An aspartate on a helix of the DNA-binding protein HU-alpha from Halomonadaceae lies at the center of this site, where its carboxylate can accept hydrogen bonds from a binder's backbone. The binder is a 120-residue nanobody. All structures are computed, and every effect on binding is a prediction based on a model's assessment of the interface, not a measurement.

Target sequence: MRKPELAAAIAERADLSKDKASQVLNVILDEITGSVSDGKDVSLIGFGTFTVRERAARTGKNPQTGEPLTIPASKTVAFKPGKGLKDAVTK

Starting nanobody: EVQLAESGGGLVEPGGSLRLSCAASGRSFVILTMGWGRQAPGKQRELVATIGLFGATNYVDSVKGRFTISRDNAKNTVYLQMNSLKPEDTAVYYCNAVGRRRGGPRYESWGQGTQVTVSS

Predicted complex (target, then binder):
């Protein structure tokens, strides 16, 4: 299922125009993006949590020279599935 | 820091149309929201249209139905299609972007502006 198909399902099931449903979906995505980029989780109880994971800087070795090097800190976006969603996908 | 370059302003008769463009450039910068503000002589600058990274739009009532904002994320470019222009739309139009540097706080940038004049 791609974004336009999801918007169509919203339009049909919520009795909205296609344009309104697409706008609602865009707002949801932009709000989640804004919140997690600010370091604030978006938690949807039973469904899951959108969050940012950080990995600390660490020291490694250059595999070609053997000399120490710093591996910089990094951030990734993560989704932690909630119980309701996990249970729907059979254990 | 992001640099914003506007184009498309000019002189047009009432009822006419103009299309503004604004390209954003810079390094290590994610643009969350792009938009357009305007400042008429003797007035404060106002945001008139915004568009989010995934296409959520917002308009002030005075331009709703006449102006359409759109965005090309691949080019970091925002457009404002202005139809049914009125003398009251006469202003300097400024490109706006809200973004985030890698690991940094949000910040807002404004362009230098482009003049739109609606007159007989």
């Amino acid at each position: 299922m791609r974004k336009p198909e999801l918007a169509a399902a919203i339009a049909e099931r919520a009795d909205l125009s296609k344009d309104k449903a697409s706008q609602v979906l865009n707002v949801i995505l932009d709000e989640i993006t804004g919140s997690v980029s600010d370091g604030k989780d978006v938690s949807l109880i039973g469904f899951g949590t959108f969050t940012v994971r950080e990995r600390a800087a660490r020291t490694g070795k250059n595999p070609q020279t053997g000399e120490p090097l710093t591996i910089p800190a990094s951030k990734t976006v993560a989704f932690k599935p909630g119980k309701g969603l996990k249970d729907a996908v059979t254990k | 820091e992001v640099q914003l370059a506007e184009s498309g302003g000019g002189l047009v008769e009432p009822g006419g149309s103009l299309r503004l463009s604004c390209a954003a450039s810079g390094r290590s910068f994610v643009i969350l929201t792009m938009g357009w503000g305007r400042q008429a002589p003797g007035k404060q600058r106002e945001l008139v249209a915004t568009i989010g990274l995934f296409g959520a739009t917002n308009y002030v009532d005075s331009v709703k139905g006449r102006f359409t904002i759109s965005r090309d994320n691949a080019k970091n470019t925002v457009y404002l299609q202005m139809n049914s222009l009125k003398p009251e739309d006469t202003a300097v139009y400024y490109c706006n972007a809200v973004g985030r540097r890698r690991g940094g706080p949000r910040y807002e940038s404004w362009g230098q502006g482009t003049q739109v004049t609606v007159s007989s």

Numbering runs sequentially along each chain, without an antibody scheme. The aspartate is target D30, and the backbone of the nanobody's CDR2, from L53 to A56, hydrogen-bonds to it. Farther along the helix, CDR3 residues R100 and R106 form salt bridges with target D38. Every swap is in the nanobody, and each variant is built from and compared with the working design, the best so far.

The first variant is F54→Y + R100→Q. In CDR2, F54 rests against target L29, D30 and T33, while R100 pairs with D38 and bonds to the backbone of S37. The pair is predicted to destabilize the complex, and no reliable pose emerges. Glutamine gives up a charge and tyrosine brings a hydroxyl to a partly nonpolar patch, so either could be responsible.

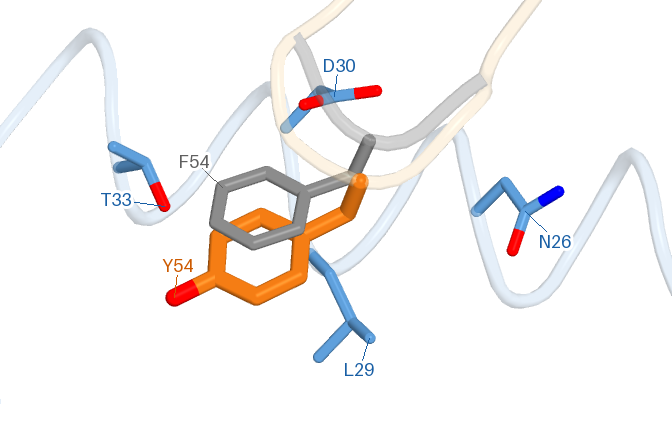
F54→Y beside target N26, L29, D30 and T33, with the old side chain gray, the new one orange and target residues blue. The close-ups each come from a single predicted structure, whose polar contacts are dashed; the discussion ignores those that don't recur across predictions.

R102→Y alters a CDR3 residue with no lasting contact to the target. The modelled interaction gets much weaker, and the nanobody can no longer be placed with confidence. Since the arginine has no steady partner to lose, contacts do not explain this. The original remains the working design.

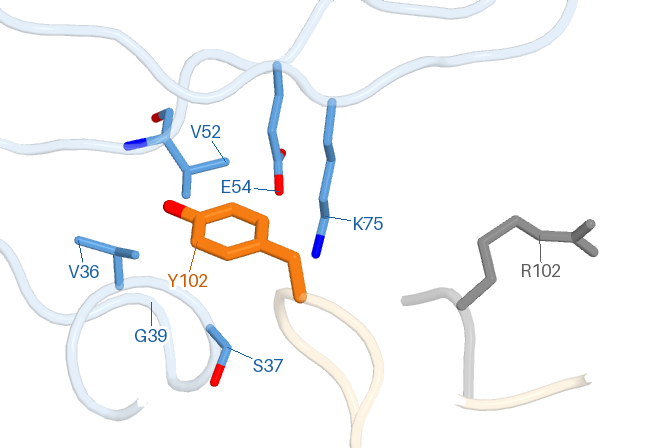
R102→Y laid onto the earlier pose, near target S37, G39, V52, E54 and K75.

In L32→M + L53→F, the CDR1 leucine only grazes target T33 and S37, and the CDR2 leucine bonds to D30 through its backbone. Predicted stability is essentially unchanged, and the swaps are not kept. M32 settles against T33 and F53 retains the backbone bond. Exchanging one hydrophobic side chain for another probably matters little where neither is deeply engaged.

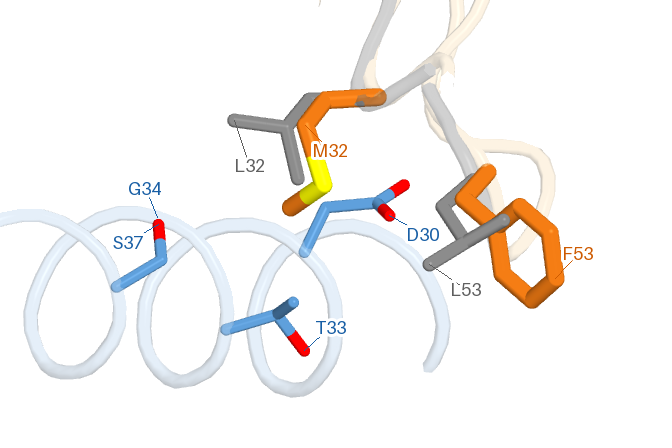
L32→M + L53→F with target D30, T33, G34 and S37.

F54→Y + G55→S changes the ring lying on target L29 and T33 together with the glycine whose backbone bonds to D30. This is expected to hurt, and the pose becomes uncertain. Glycine permits backbone angles that serine disfavors, which may matter in a turn. However, both variants containing Y54 have fared poorly, and neither isolates the cause.

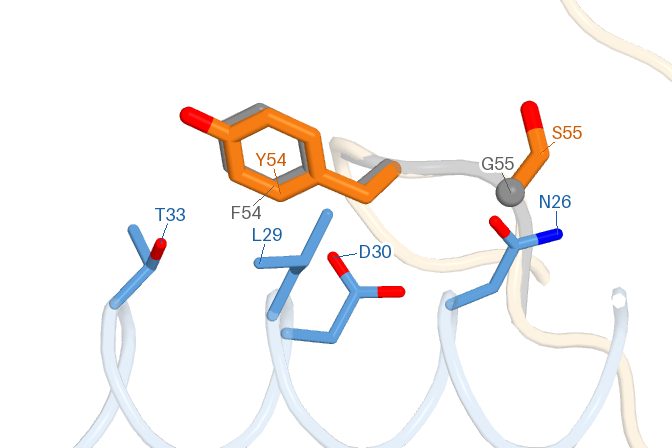
F54→Y + G55→S with target N26, L29, D30 and T33.

A56→G removes the methyl group from a CDR2 residue that fits against target N26, V27 and D30. The swap is predicted to destabilize the complex severely, leaving no dependable pose. That small side chain probably fills a snug space on the helix, and glycine may also loosen the backbone that bonds to D30.

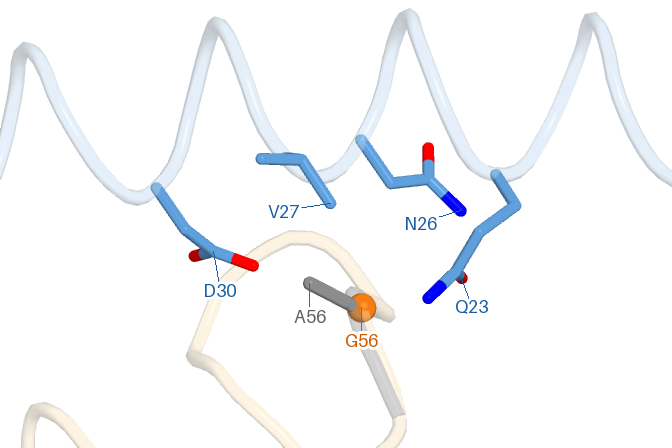
A56→G laid onto the earlier pose, with target Q23, N26, V27 and D30.

F54→W + T57→Y enlarges two CDR2 side chains. F54 covers target L29, D30 and T33, whereas T57 offers only a backbone hydrogen bond to Q23. The modelled interaction gets stronger, and this becomes the working design. W54 still lies against L29 and D30 and now hydrogen-bonds to T33, as an indole can through its NH and a phenyl ring cannot. Y57 keeps the backbone bond and also leans on Q23. Both additions are plausible gains, and the credit belongs to the pair.

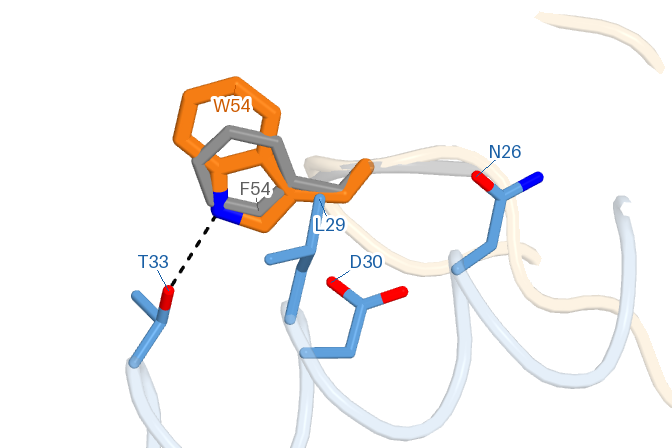
F54→W with target N26, L29, D30 and T33.

Next comes A56→H + G103→W, replacing the alanine against target N26, V27 and D30 and a CDR3 glycine with no regular partner. These swaps are expected to hurt badly, and the model finds no convincing placement. Histidine may crowd the helix, though a bulky tryptophan could also reshape CDR3.

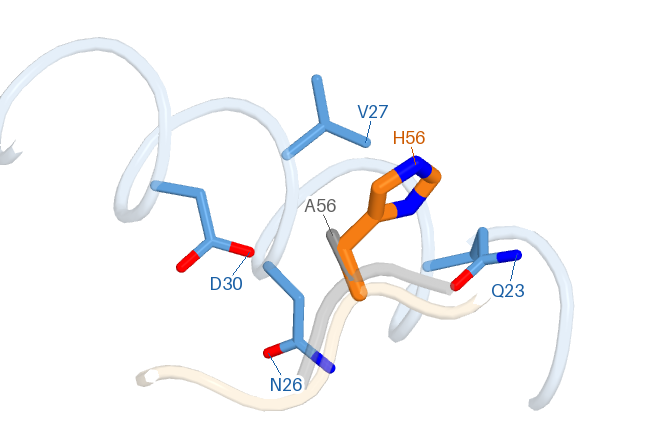
A56→H with target Q23, N26, V27 and D30.

Y57→L + R100→S removes the ring resting on target Q23 and the arginine that engages S37 and D38. The modelled interaction stays about level, so the working design stands. L57 keeps only the backbone bond to Q23, S100 just brushes S37, and nanobody R106 gains contact with G34. The ring and the salt bridge both seem dispensable at this stage, perhaps because R106 also serves this end of the helix.

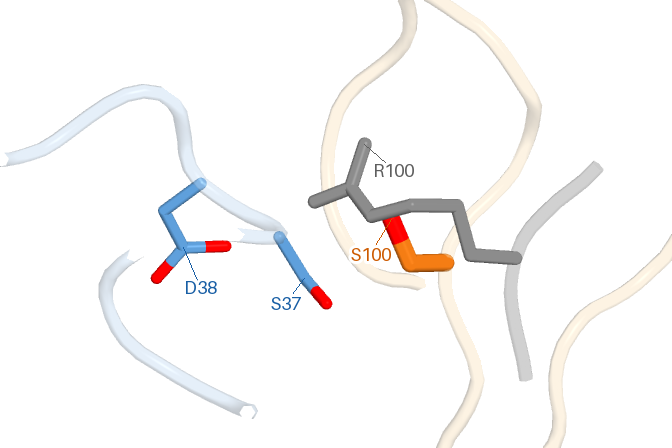
R100→S with target S37 and D38.

L32→N + A56→H combines a polar replacement for the leucine skimming target T33 and S37 with a ring in place of the alanine beside N26 and V27. A large destabilization is predicted, again without a trustworthy pose. Histidine at 56 has now fared badly with two different partners. That suggests crowding at this position, although H56 is not tested alone.

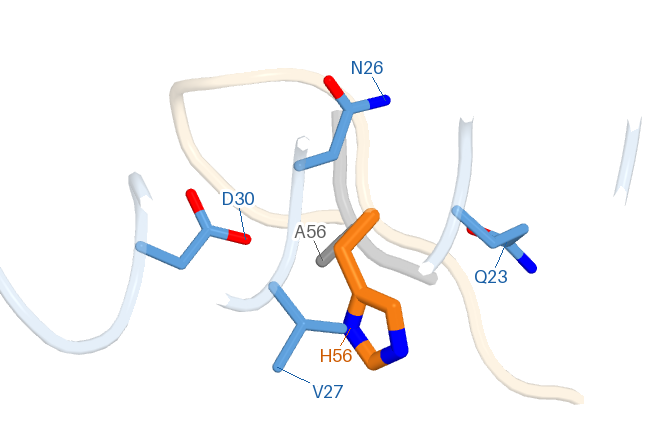
A56→H against target Q23, N26, V27 and D30.

W54→D replaces the indole that covers target L29 and D30 and bonds to T33. The modelled interaction gets far weaker, and the pose is unresolved. Aspartate offers little nonpolar surface to L29 and puts a negative charge beside D30, so lost packing and repulsion probably act together.

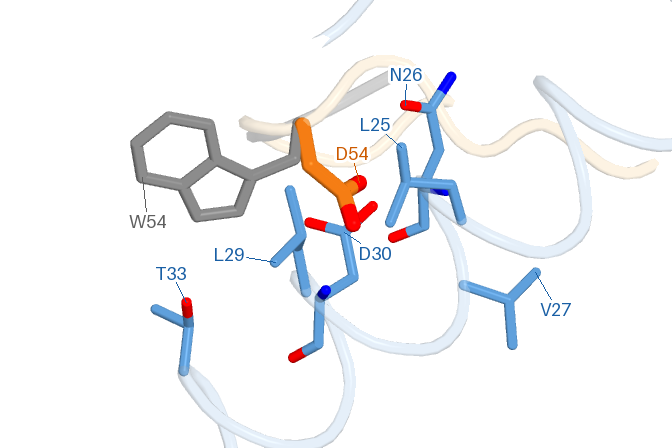
W54→D laid onto the earlier pose, with target L25, N26, V27, L29, D30 and T33.

G52→A adds a methyl group to a CDR2 residue in only glancing contact with target D30. It is expected neither to help nor to hurt, and is not carried forward. A52 does sit against D30. There seems to be room for the methyl, but touching a charged residue with a little nonpolar surface apparently earns little.

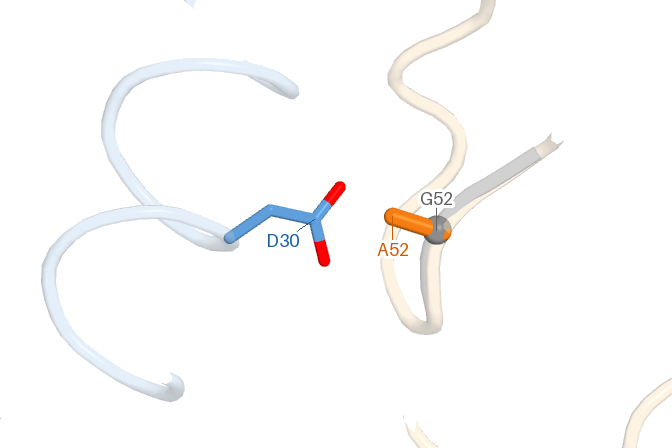
G52→A beside target D30.

R102→Y + G103→K changes neighboring CDR3 residues, neither of which holds a steady contact. Together they are predicted to stabilize the complex, and they join the working design. Y102 reaches beyond the helix, lying against target S37, loop residue G39 and strand residues V52, E54 and K75, and hydrogen-bonding to E54. K103 forms a salt bridge with E54, touches G39 and makes a backbone-to-backbone bond with S37.

In exchange, nanobody R100 and R106 lose their bonds to the target backbone, and A56 loses its packing against D30. The larger footprint seems to outweigh these losses. Because R102→Y alone did badly earlier, the tyrosine may need K103 to position the loop, although CDR2 has also changed since then.

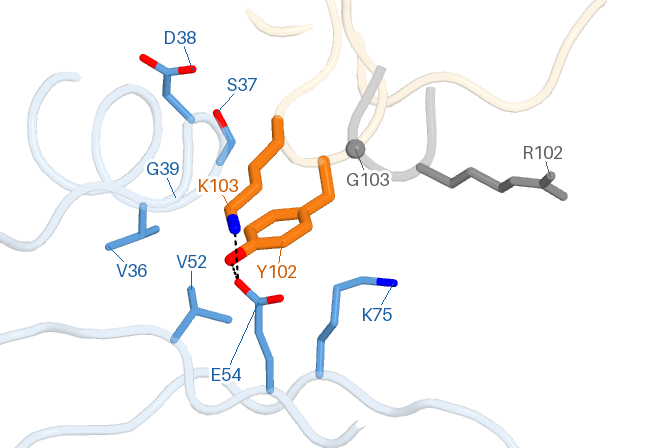
R102→Y + G103→K with the old binder laid onto the new pose, near target S37, D38, G39, V52, E54 and K75.

A56→S adds a hydroxyl to the residue that touches target N26 and V27 and bonds to D30 through its backbone. The modelled interaction gets stronger, and S56 enters the working design. Serine keeps those contacts, fits against D30 and gives it a side-chain hydrogen bond. It is probably small enough for the space while supplying a donor that the carboxylate can use.

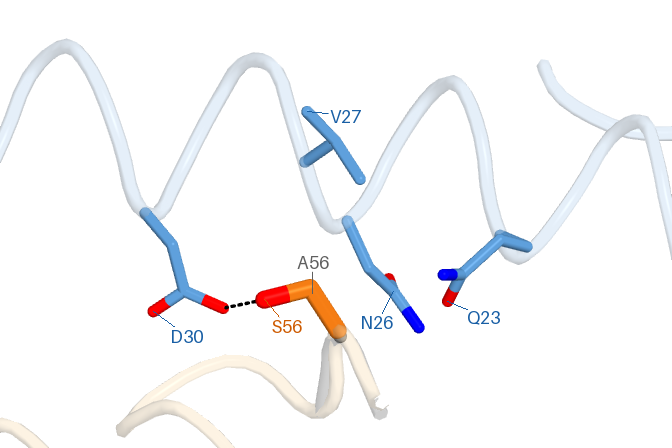
A56→S with target Q23, N26, V27 and D30.

W54→Y + Y102→S alters both loops: W54 bonds to target T33, and Y102 spans the patch around V52, E54 and K75. The combination is expected to hurt considerably. Y54 still covers L29, D30 and T33 but lacks the hydrogen bond to T33 and the backbone bond to K3. S102 finds no stable partner, and K103 loses its hold on S37, G39 and E54. R100 and R106 return to their starting contacts, suggesting that CDR3 falls back without its ring, though Y54 may share the cost.

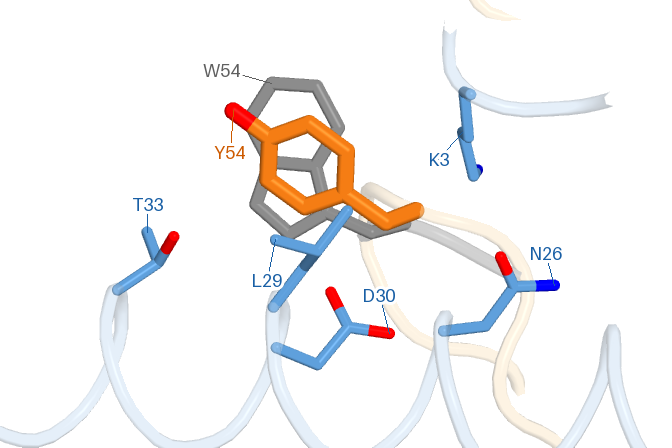
W54→Y with target K3, N26, L29, D30 and T33.

S56→R + Y102→M replaces the serine bonded to target D30 and the tyrosine bonded to E54. This is predicted to destabilize the complex sharply. R56 reaches a salt bridge with E31 but gives up the side-chain bond to D30 and the contact with N26, and W54 loses its backbone bond to N26. M102 only grazes K75, while K103 loses its bond to S37. A new salt bridge apparently cannot repay a poorer fit in both loops.

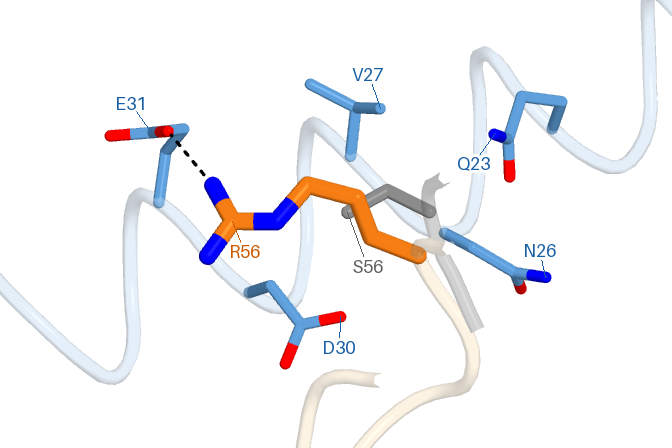
S56→R with target Q23, N26, V27, D30 and E31.

G55→N + S56→Y acts within CDR2, where G55 now lightly touches target Q23, N26 and D30, and S56 bonds to D30 through both backbone and side chain. The modelled interaction gets much weaker. N55 gains a backbone bond to N26, and Y56 lies against Q23, N26 and V27, but neither engages D30. The ring probably pushes the turn off the aspartate, consistent with the other bulky residues at 56, though losing the glycine may contribute.

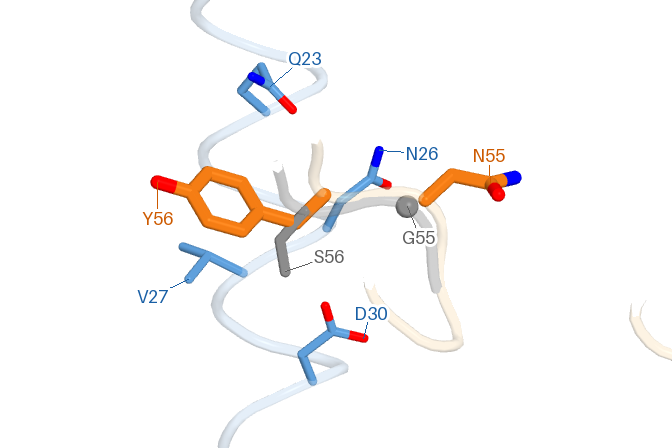
G55→N + S56→Y with target Q23, N26, V27 and D30.

L53→S shortens a residue whose sole contact is its backbone bond to target D30. The swap is expected to hurt. That bond survives in S53, but nanobody R100 no longer lies against D38. Local contacts do not explain the result; the larger side chain may help support the loops.

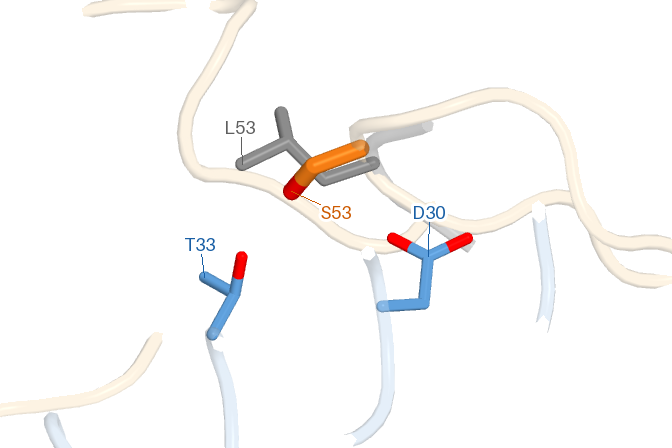
L53→S with target D30 and T33.

R100→Y replaces the arginine that rests on target S37 and D38 and forms a salt bridge with D38. The change is predicted to destabilize the complex. Y100 touches only S37, while R106 picks up bonds to G34 and S37 and a salt bridge with D38. The lost charge pair is a likely cause, but S100 was tolerated in an earlier double swap. Either arginine matters more since CDR3 shifted, or the ring itself fits poorly.

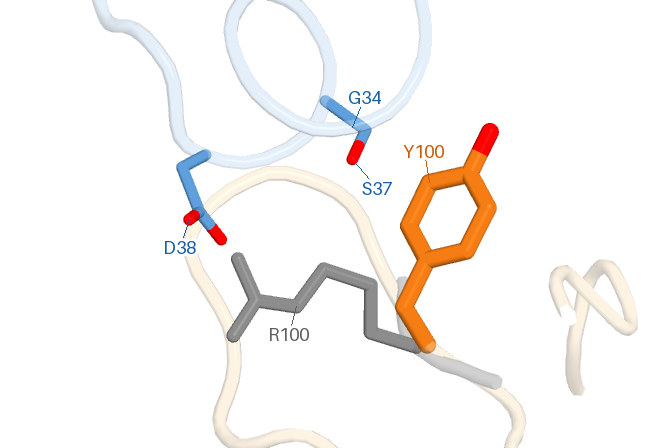
R100→Y with target G34, S37 and D38.

L53→K puts a long, charged side chain on the residue whose backbone bonds to target D30. Predicted stability holds steady, and leucine is retained. K53 keeps the backbone bond and forms no salt bridge. With phenylalanine also tolerated and serine unfavorable, size seems to matter more here than chemistry.

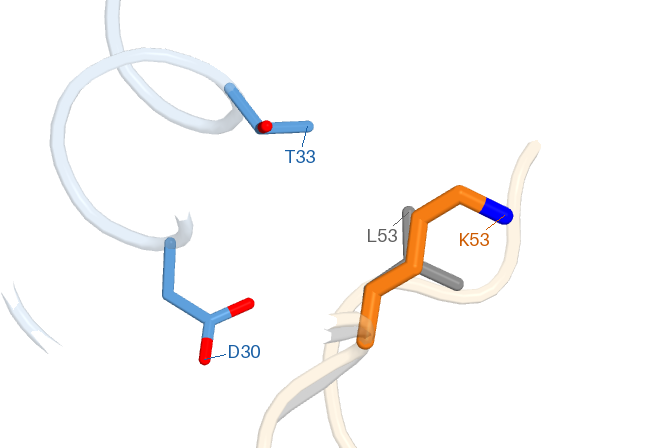
L53→K with target D30 and T33.

The best design overall carries F54→W + A56→S + T57→Y + R102→Y + G103→K. Its modelled interaction is far stronger than that of the starting nanobody, although the interface is predicted with only moderate confidence.

Final sequence: EVQLAESGGGLVEPGGSLRLSCAASGRSFVILTMGWGRQAPGKQRELVATIGLWGSYNYVDSVKGRFTISRDNAKNTVYLQMNSLKPEDTAVYYCNAVGRRYKGPRYESWGQGTQVTVSS

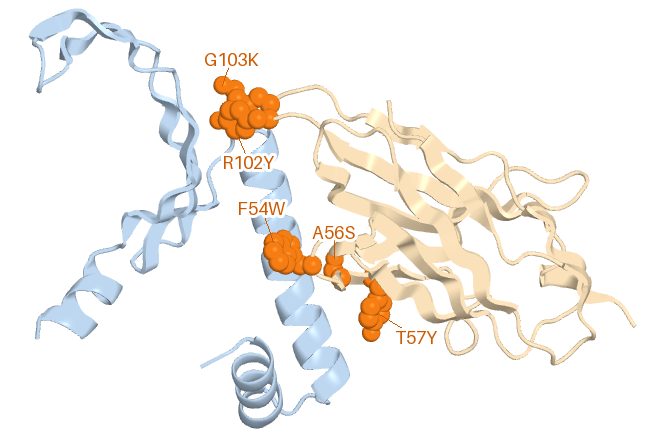
The final complex, with the target pale blue, the nanobody pale orange and side chains that differ from the start as orange spheres.

For this target, the predictions favor a CDR2 turn that offers backbone hydrogen bonds to D30. Position 54 suits tryptophan, which covers target L29 and bonds to T33. Position 56 needs a small side chain, with serine the best of those tried. Position 53 accepts varied larger residues, and 57 bonds to Q23 through its backbone, with no clear need for its ring. In CDR3, the predictions favor Y102 and K103 together, reaching target E54 and its surroundings, with R100 paired to D38.

They disfavor aspartate at 54, glycine at 56, serine at 53 and tyrosine at 100. Combinations that put tyrosine at 54, add bulk at 56, replace G55 or remove the established Y102 are also expected to hurt, even when they gain a contact elsewhere.